Interviewer: An arginine on one of the target's strands faces both acidic and basic side chains of the binder. The target is the bacterial Immunity MXAN-0049 protein domain-containing protein, possibly just one domain of it: MYYSLDYKLDYDALGFQMVALGPTPAPEVAWTMGIRYPKPLAEPIECHLDPRSGPVMPDWIAGLTLFSQRFVDVLKSAGVRNMDIYDAVVIDRERDKRYTNYKAVNIIGRVSCADLERSEYVPDYEAPLMEFEKLVIDEGRTMGVPLFRLAESVGFILVSEQVKQAIEAAGLMGVRVVSLEDPSAY

The starting design is an 87-residue minibinder: SALSKVKKYITSPSLLPELIAKIREVSKEFEDPDDLIEFGKETMEEVHKRLKGFEEYEVVRERVRKTLKKQVRIFNAKFGLNFAFPF

How are its mutants judged?

Designer: Each is compared with the template, the best design so far. All structures and outcomes here are computed predictions, not measurements.

Interviewer: True or false: p.His48Glu/p.Arg73Leu changes binding very little.

Designer: True, as predicted. Binder position 48 rests against target Tyr11 with either side chain, while position 73 trades target Gly155 for Thr32. Neither original residue has a salt bridge to lose, which may explain the tolerance. The template stays.

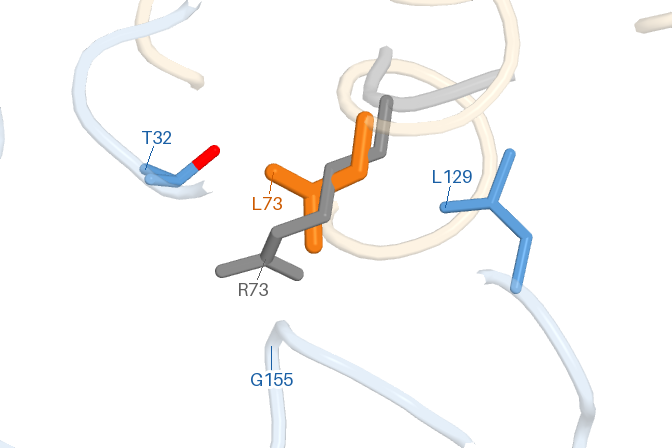
The p.Arg73Leu site, with the old side chain gray, the new one orange, and target Thr32, Leu129 and Gly155 blue. In every panel, a dashed line is a polar contact in that particular model; the description keeps to bonds found in a majority of the models.

Interviewer: Imagine the template with p.Arg61Gln/p.Glu62Trp. How would its affinity compare?

Designer: Predicted affinity is comparable, so neither mutation is kept. Binder position 61 moves from target Tyr11 to Leu9. Trp62 gives up a salt bridge to target Arg176 but lies against it and against Asp6, Lys8 and Ser184. That broad packing may compensate.

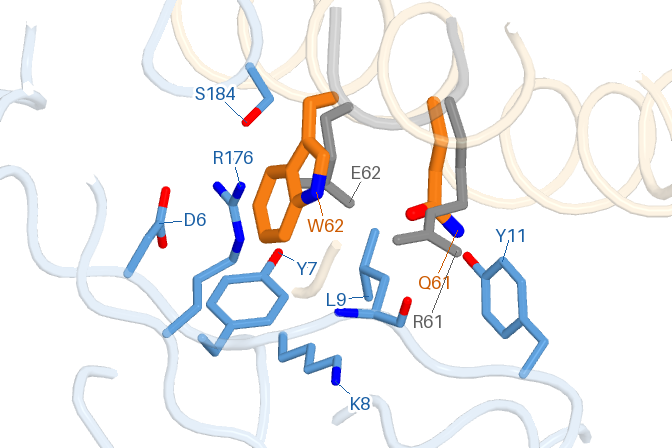
Mutations p.Arg61Gln/p.Glu62Trp with target Asp6, Leu9, Tyr11 and Arg176.

Interviewer: Is p.Met44Gln/p.Phe83Ile expected to keep, gain or lose binding?

Designer: It is expected to keep it, and the template stands. Binder position 44 only grazes target Leu9, Tyr11 and Phe16 either way, and loop position 83 loses just a faint contact with target Thr24.

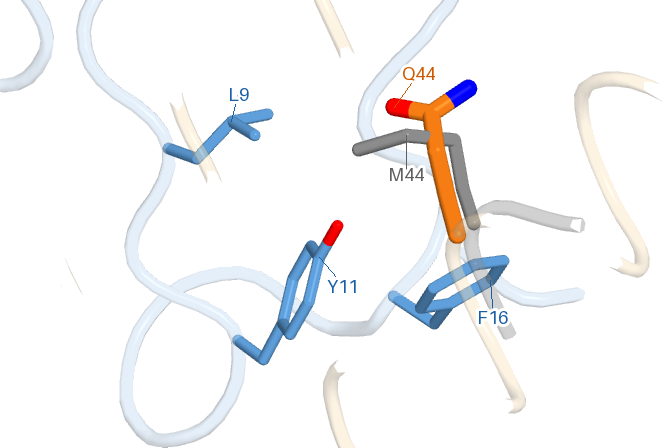
Mutation p.Met44Gln beside target Leu9, Tyr11 and Phe16.

Interviewer: How does p.Lys41Arg affect recognition of the target?

Designer: Predicted recognition improves, and this becomes the template. On binder helix 3, Arg41 retains the salt bridge to target Asp50, stays near the like-charged Arg52 and leaves Met18. Elsewhere, binder Glu58, Val59 and Arg63 gain contacts with target Arg176, Pro183 and Tyr186, respectively, so the benefit may be indirect.

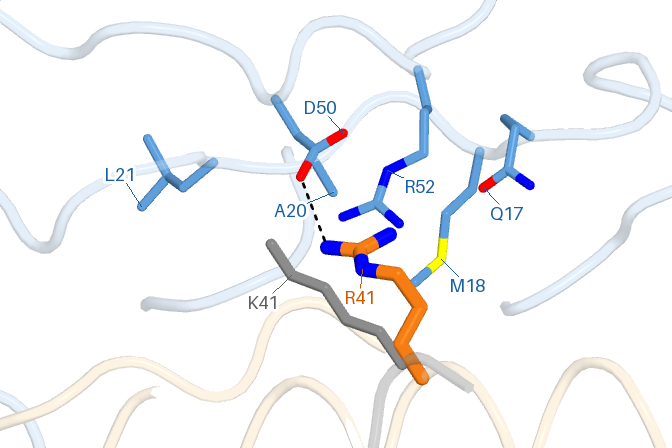
Mutation p.Lys41Arg with target Met18, Asp50 and Arg52.

Interviewer: True or false: p.Arg24Met makes little difference to binding.

Designer: False; predicted binding deteriorates. Arg24, on binder helix 2, forms a salt bridge with target Glu131. Methionine leans on target Tyr125 instead, and that nonpolar contact apparently cannot replace the charge pair.

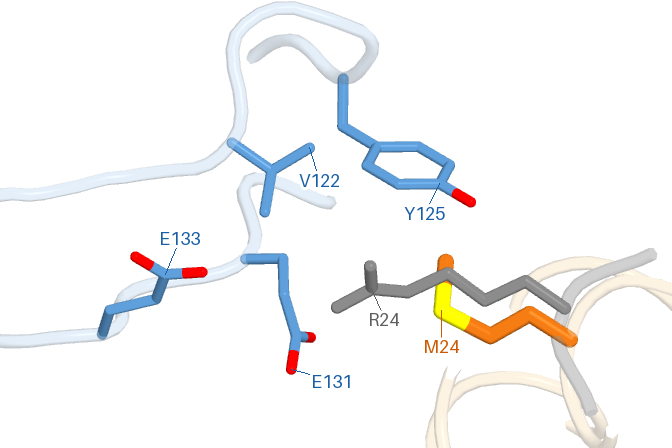
Mutation p.Arg24Met near target Tyr125, Glu131 and Glu133.

Interviewer: Suppose the template carries p.His48Ala/p.Lys66Tyr. What happens to affinity?

Designer: It is predicted to be far lower. In the template, binder His48 touches target Tyr11, while binder Lys66 hydrogen-bonds to the target's Ser184 backbone and rests against Ala185 and Tyr186. The mutant cannot be placed reliably on the target, so contacts cannot explain the drop, and neither mutation can be singled out.

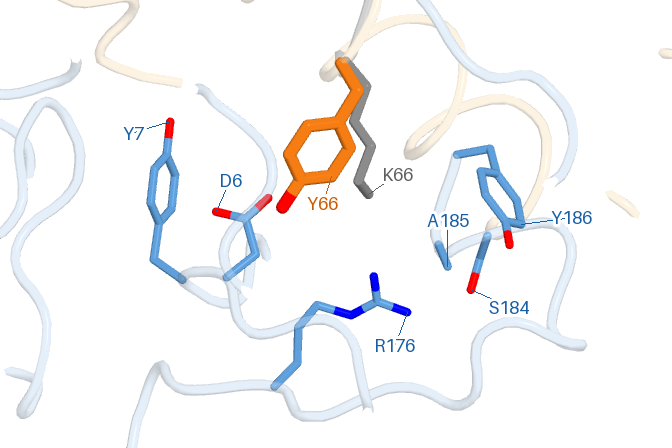
Mutation p.Lys66Tyr laid onto the template's pose, with target Arg176, Ser184 and Tyr186.

Interviewer: Should p.Arg24Tyr/p.Lys66Arg keep, gain or lose binding?

Designer: It is expected to lose binding. Binder Tyr24 still reaches target Glu131, but with a neutral hydrogen bond in place of the salt bridge. Binder Arg66 keeps target Tyr186 but drops the bond to Ser184. Either loss could matter.

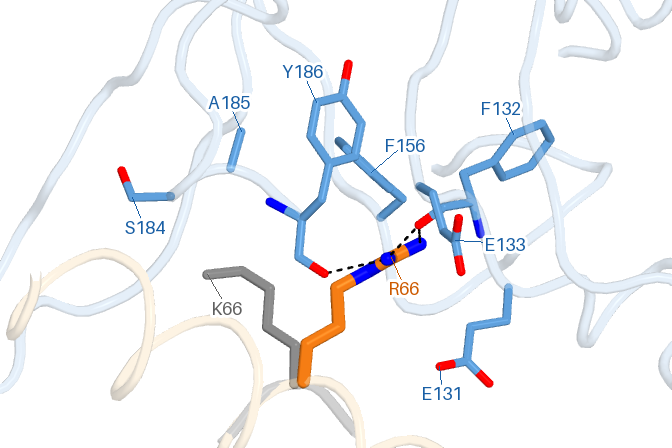
Mutation p.Lys66Arg with target Ser184, Ala185 and Tyr186.

Interviewer: I wonder what p.Ala84Pro does to recognition.

Designer: It looks essentially the same in the prediction, so alanine stays. In the binder's terminal loop, Pro84 keeps target Gly63 but loses Leu64 and Thr24, including a backbone hydrogen bond. Binder Asn82 picks up target Thr24 and the Ala26 backbone, perhaps offsetting that.

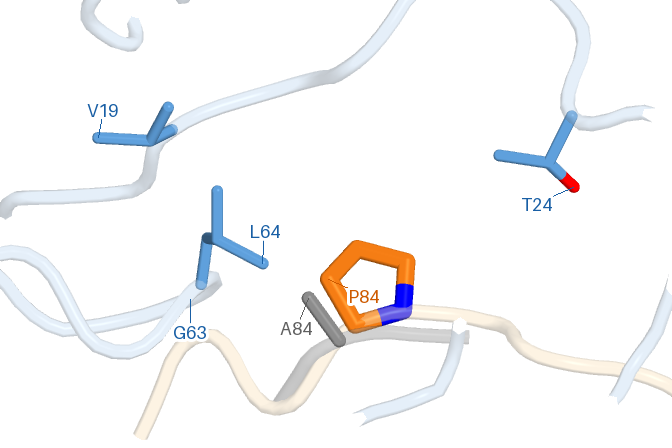
Mutation p.Ala84Pro beside target Thr24, Gly63 and Leu64.

Interviewer: True or false: p.Arg24Met/p.Glu62Phe leaves binding much as it is.

Designer: False; predicted binding deteriorates sharply. These mutations remove side chains that pair with target Glu131 and Arg176, and no dependable pose emerges. Since p.Arg24Met alone costs less, binder Phe62 probably adds to the damage.

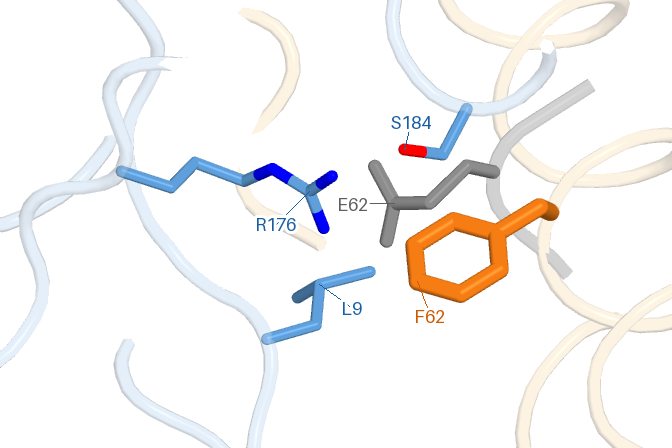
Mutation p.Glu62Phe with target Leu9, Arg176 and Ser184.

Interviewer: Imagine p.Arg24Asn as the only difference. How would affinity compare?

Designer: Modelled affinity is lower than the template's. Short, neutral Asn24 loses the salt bridge to target Glu131 and merely brushes Tyr125. Together with the methionine and tyrosine mutants, this suggests that the position needs reach and positive charge.

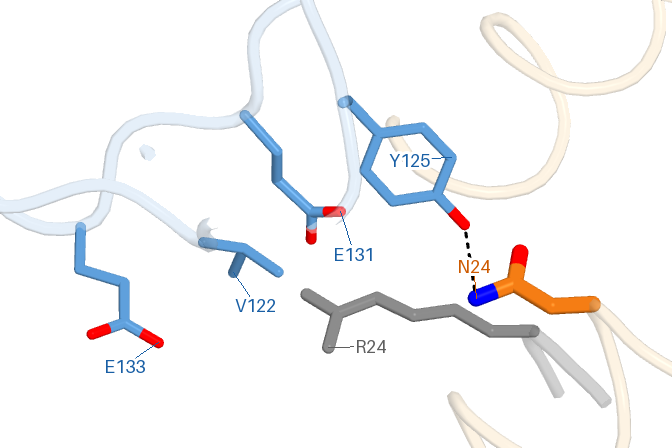
Mutation p.Arg24Asn near target Val122, Tyr125 and Glu131.

Interviewer: Would p.Lys66Asn keep, gain or lose binding?

Designer: It is predicted to gain, and it joins Arg41 in the template. On binder helix 4, Asn66 still touches target Tyr186, though the Ser184 hydrogen bond goes. Lysine's charge sits close to target Arg176, so a compact neutral residue plausibly relieves repulsion without the bulk of tyrosine.

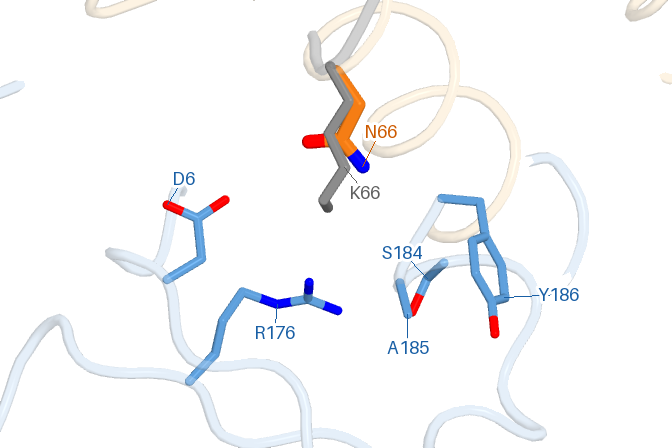
Mutation p.Lys66Asn with target Arg176, Ser184 and Tyr186.

Interviewer: What effect does p.Lys69Leu have on recognition?

Designer: Computed recognition is about the same, and lysine stays. Binder Leu69 forfeits a salt bridge to target Asp6 and hardly reaches Tyr7. Meanwhile binder Arg41 and Glu45 pair with target Asp50 and Arg52, which may balance the loss.

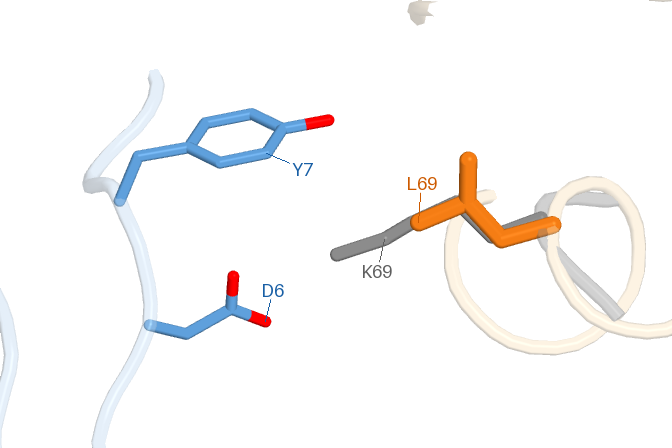
Mutation p.Lys69Leu beside target Asp6 and Tyr7.

Interviewer: True or false: p.Ile20Lys changes binding very little.

Designer: False; predicted binding improves, and the template takes Lys20. On binder helix 2, isoleucine only skims target Glu131, whereas lysine forms a salt bridge with Glu133, as binder Arg63 now does too. A positive side chain seems to suit this acidic loop better than a hydrocarbon.

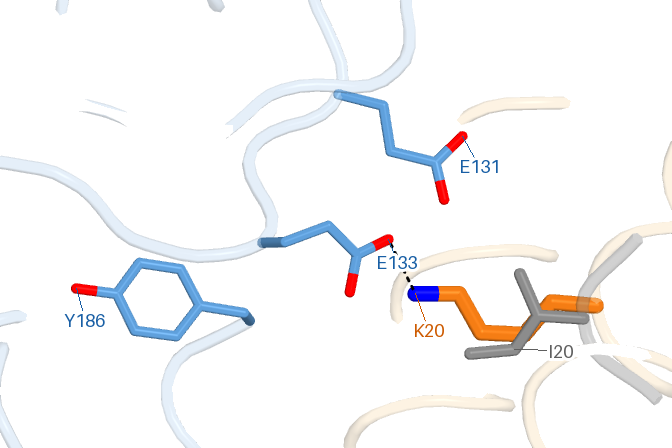
Mutation p.Ile20Lys with target Glu131, Glu133 and Tyr186.

Interviewer: Picture that template with just p.Glu62Gln. Where does its affinity stand?

Designer: Lower, by prediction. Binder Gln62 still lies against target Arg176 and Ser184 but cannot form the salt bridge. Glutamine is nearly the same shape as glutamate, so the lost charge is the likely cause, with none of tryptophan's extra packing to make up for it.

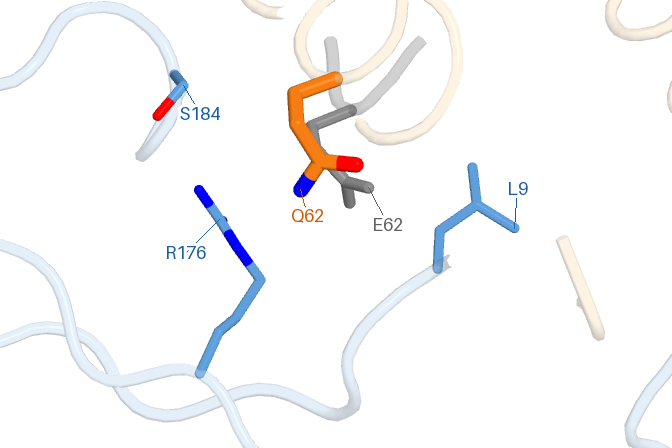
Mutation p.Glu62Gln near target Leu9, Arg176 and Ser184.

Interviewer: Is p.Lys52Arg/p.Lys70Glu likely to keep, gain or lose binding?

Designer: It is expected to keep it, leaving the template unchanged. Binder position 52 makes no lasting target contact either way. Binder Lys70 hydrogen-bonds to target Ser153 and the backbones of Leu129 and Met130, while Glu70 simply rests on Leu129. Those bonds appear dispensable.

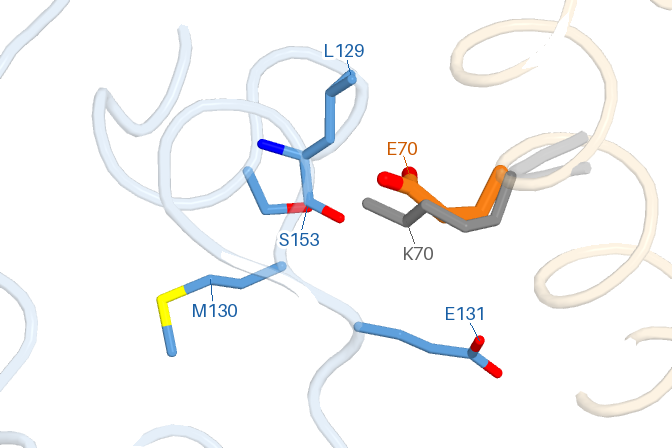
Mutation p.Lys70Glu with target Leu129, Met130, Glu131 and Ser153.

Interviewer: How does recognition respond to p.Ala84Phe/p.Pro86Tyr?

Designer: It is essentially unchanged in the model, and neither is adopted. Both original residues sit at the fringe of the target. Binder Phe84 now meets target Trp31, Thr32, Gly63 and Leu64, and binder Tyr86 settles around target Ala20 and Leu21, hydrogen-bonding to Asp50. The contacts do not explain why this brings no gain.

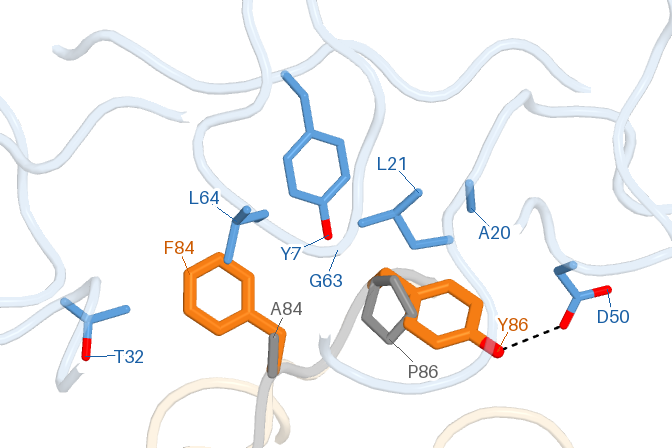
Mutations p.Ala84Phe/p.Pro86Tyr with target Leu21, Thr32, Asp50 and Leu64.

Interviewer: True or false: p.Glu62Asp/p.Asn66Glu has little effect on binding.

Designer: False; modelled binding weakens. The shorter binder Asp62 loses steady contact with the target. Binder Glu66 takes over the salt bridge to target Arg176 but sits near the like-charged Asp6, and the pose shifts. Lost reach, repulsion or both could be responsible.

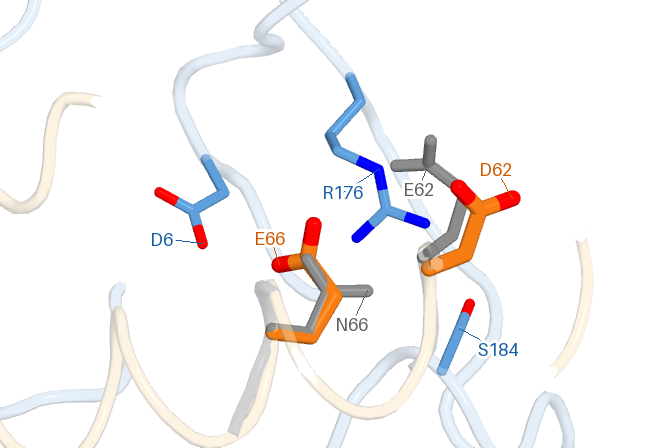
Mutations p.Glu62Asp/p.Asn66Glu, with the old binder laid onto the new pose, beside target Asp6, Arg176 and Ser184.

Interviewer: Imagine the template with p.Lys70Leu/p.Phe85Pro. How would its affinity compare?

Designer: Predicted affinity is higher, and both are carried forward. Binder Leu70 exchanges lysine's hydrogen bonds for packing against target Tyr125 and Leu129, while still touching Glu131. Binder position 85 makes only glancing contact before and after. Leucine plausibly suits that nonpolar patch, and proline may stiffen the loop, but their effects cannot be separated.

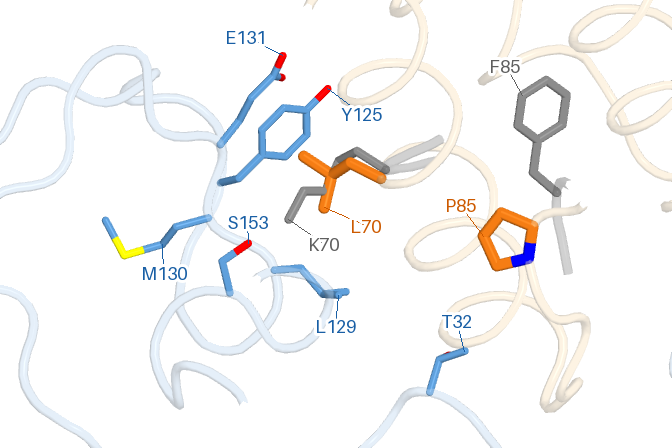
Mutations p.Lys70Leu/p.Phe85Pro with target Thr32, Tyr125, Leu129 and Glu131.

Interviewer: Which design ranks best overall?

Designer: The one carrying p.Ile20Lys/p.Lys41Arg/p.Lys66Asn/p.Lys70Leu/p.Phe85Pro. It is predicted to bind far better than the start, with a confidently modelled interface. Its sequence is: SALSKVKKYITSPSLLPELKAKIREVSKEFEDPDDLIEFGRETMEEVHKRLKGFEEYEVVRERVRNTLKLQVRIFNAKFGLNFAPPF

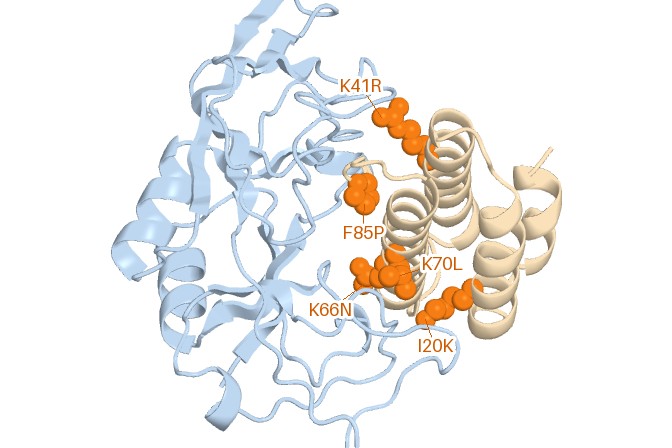
The whole final complex, with the target pale blue, the binder pale orange, and side chains that differ from the start as orange spheres.

Interviewer: So what does this target want from a binder?

Designer: The predictions favor long, positive side chains at binder positions 20 and 24, facing target Glu131 and Glu133. Around target Arg176, they favor glutamate at binder position 62, for its charge and reach, and a compact neutral residue such as asparagine at 66. They prefer arginine at binder position 41, by target Asp50. They also favor binder Leu70 against target Tyr125 and Leu129, though that is seen only alongside binder Pro85.

They disfavor neutral replacements for binder Arg24, and neutralizing Glu62 without compensating packing. Shortening Glu62, or putting bulky or charged residues at 66, also looks risky, although that evidence comes mostly from paired mutations. Extra aromatic bulk at binder positions 84 and 86 adds contact without any predicted gain in binding.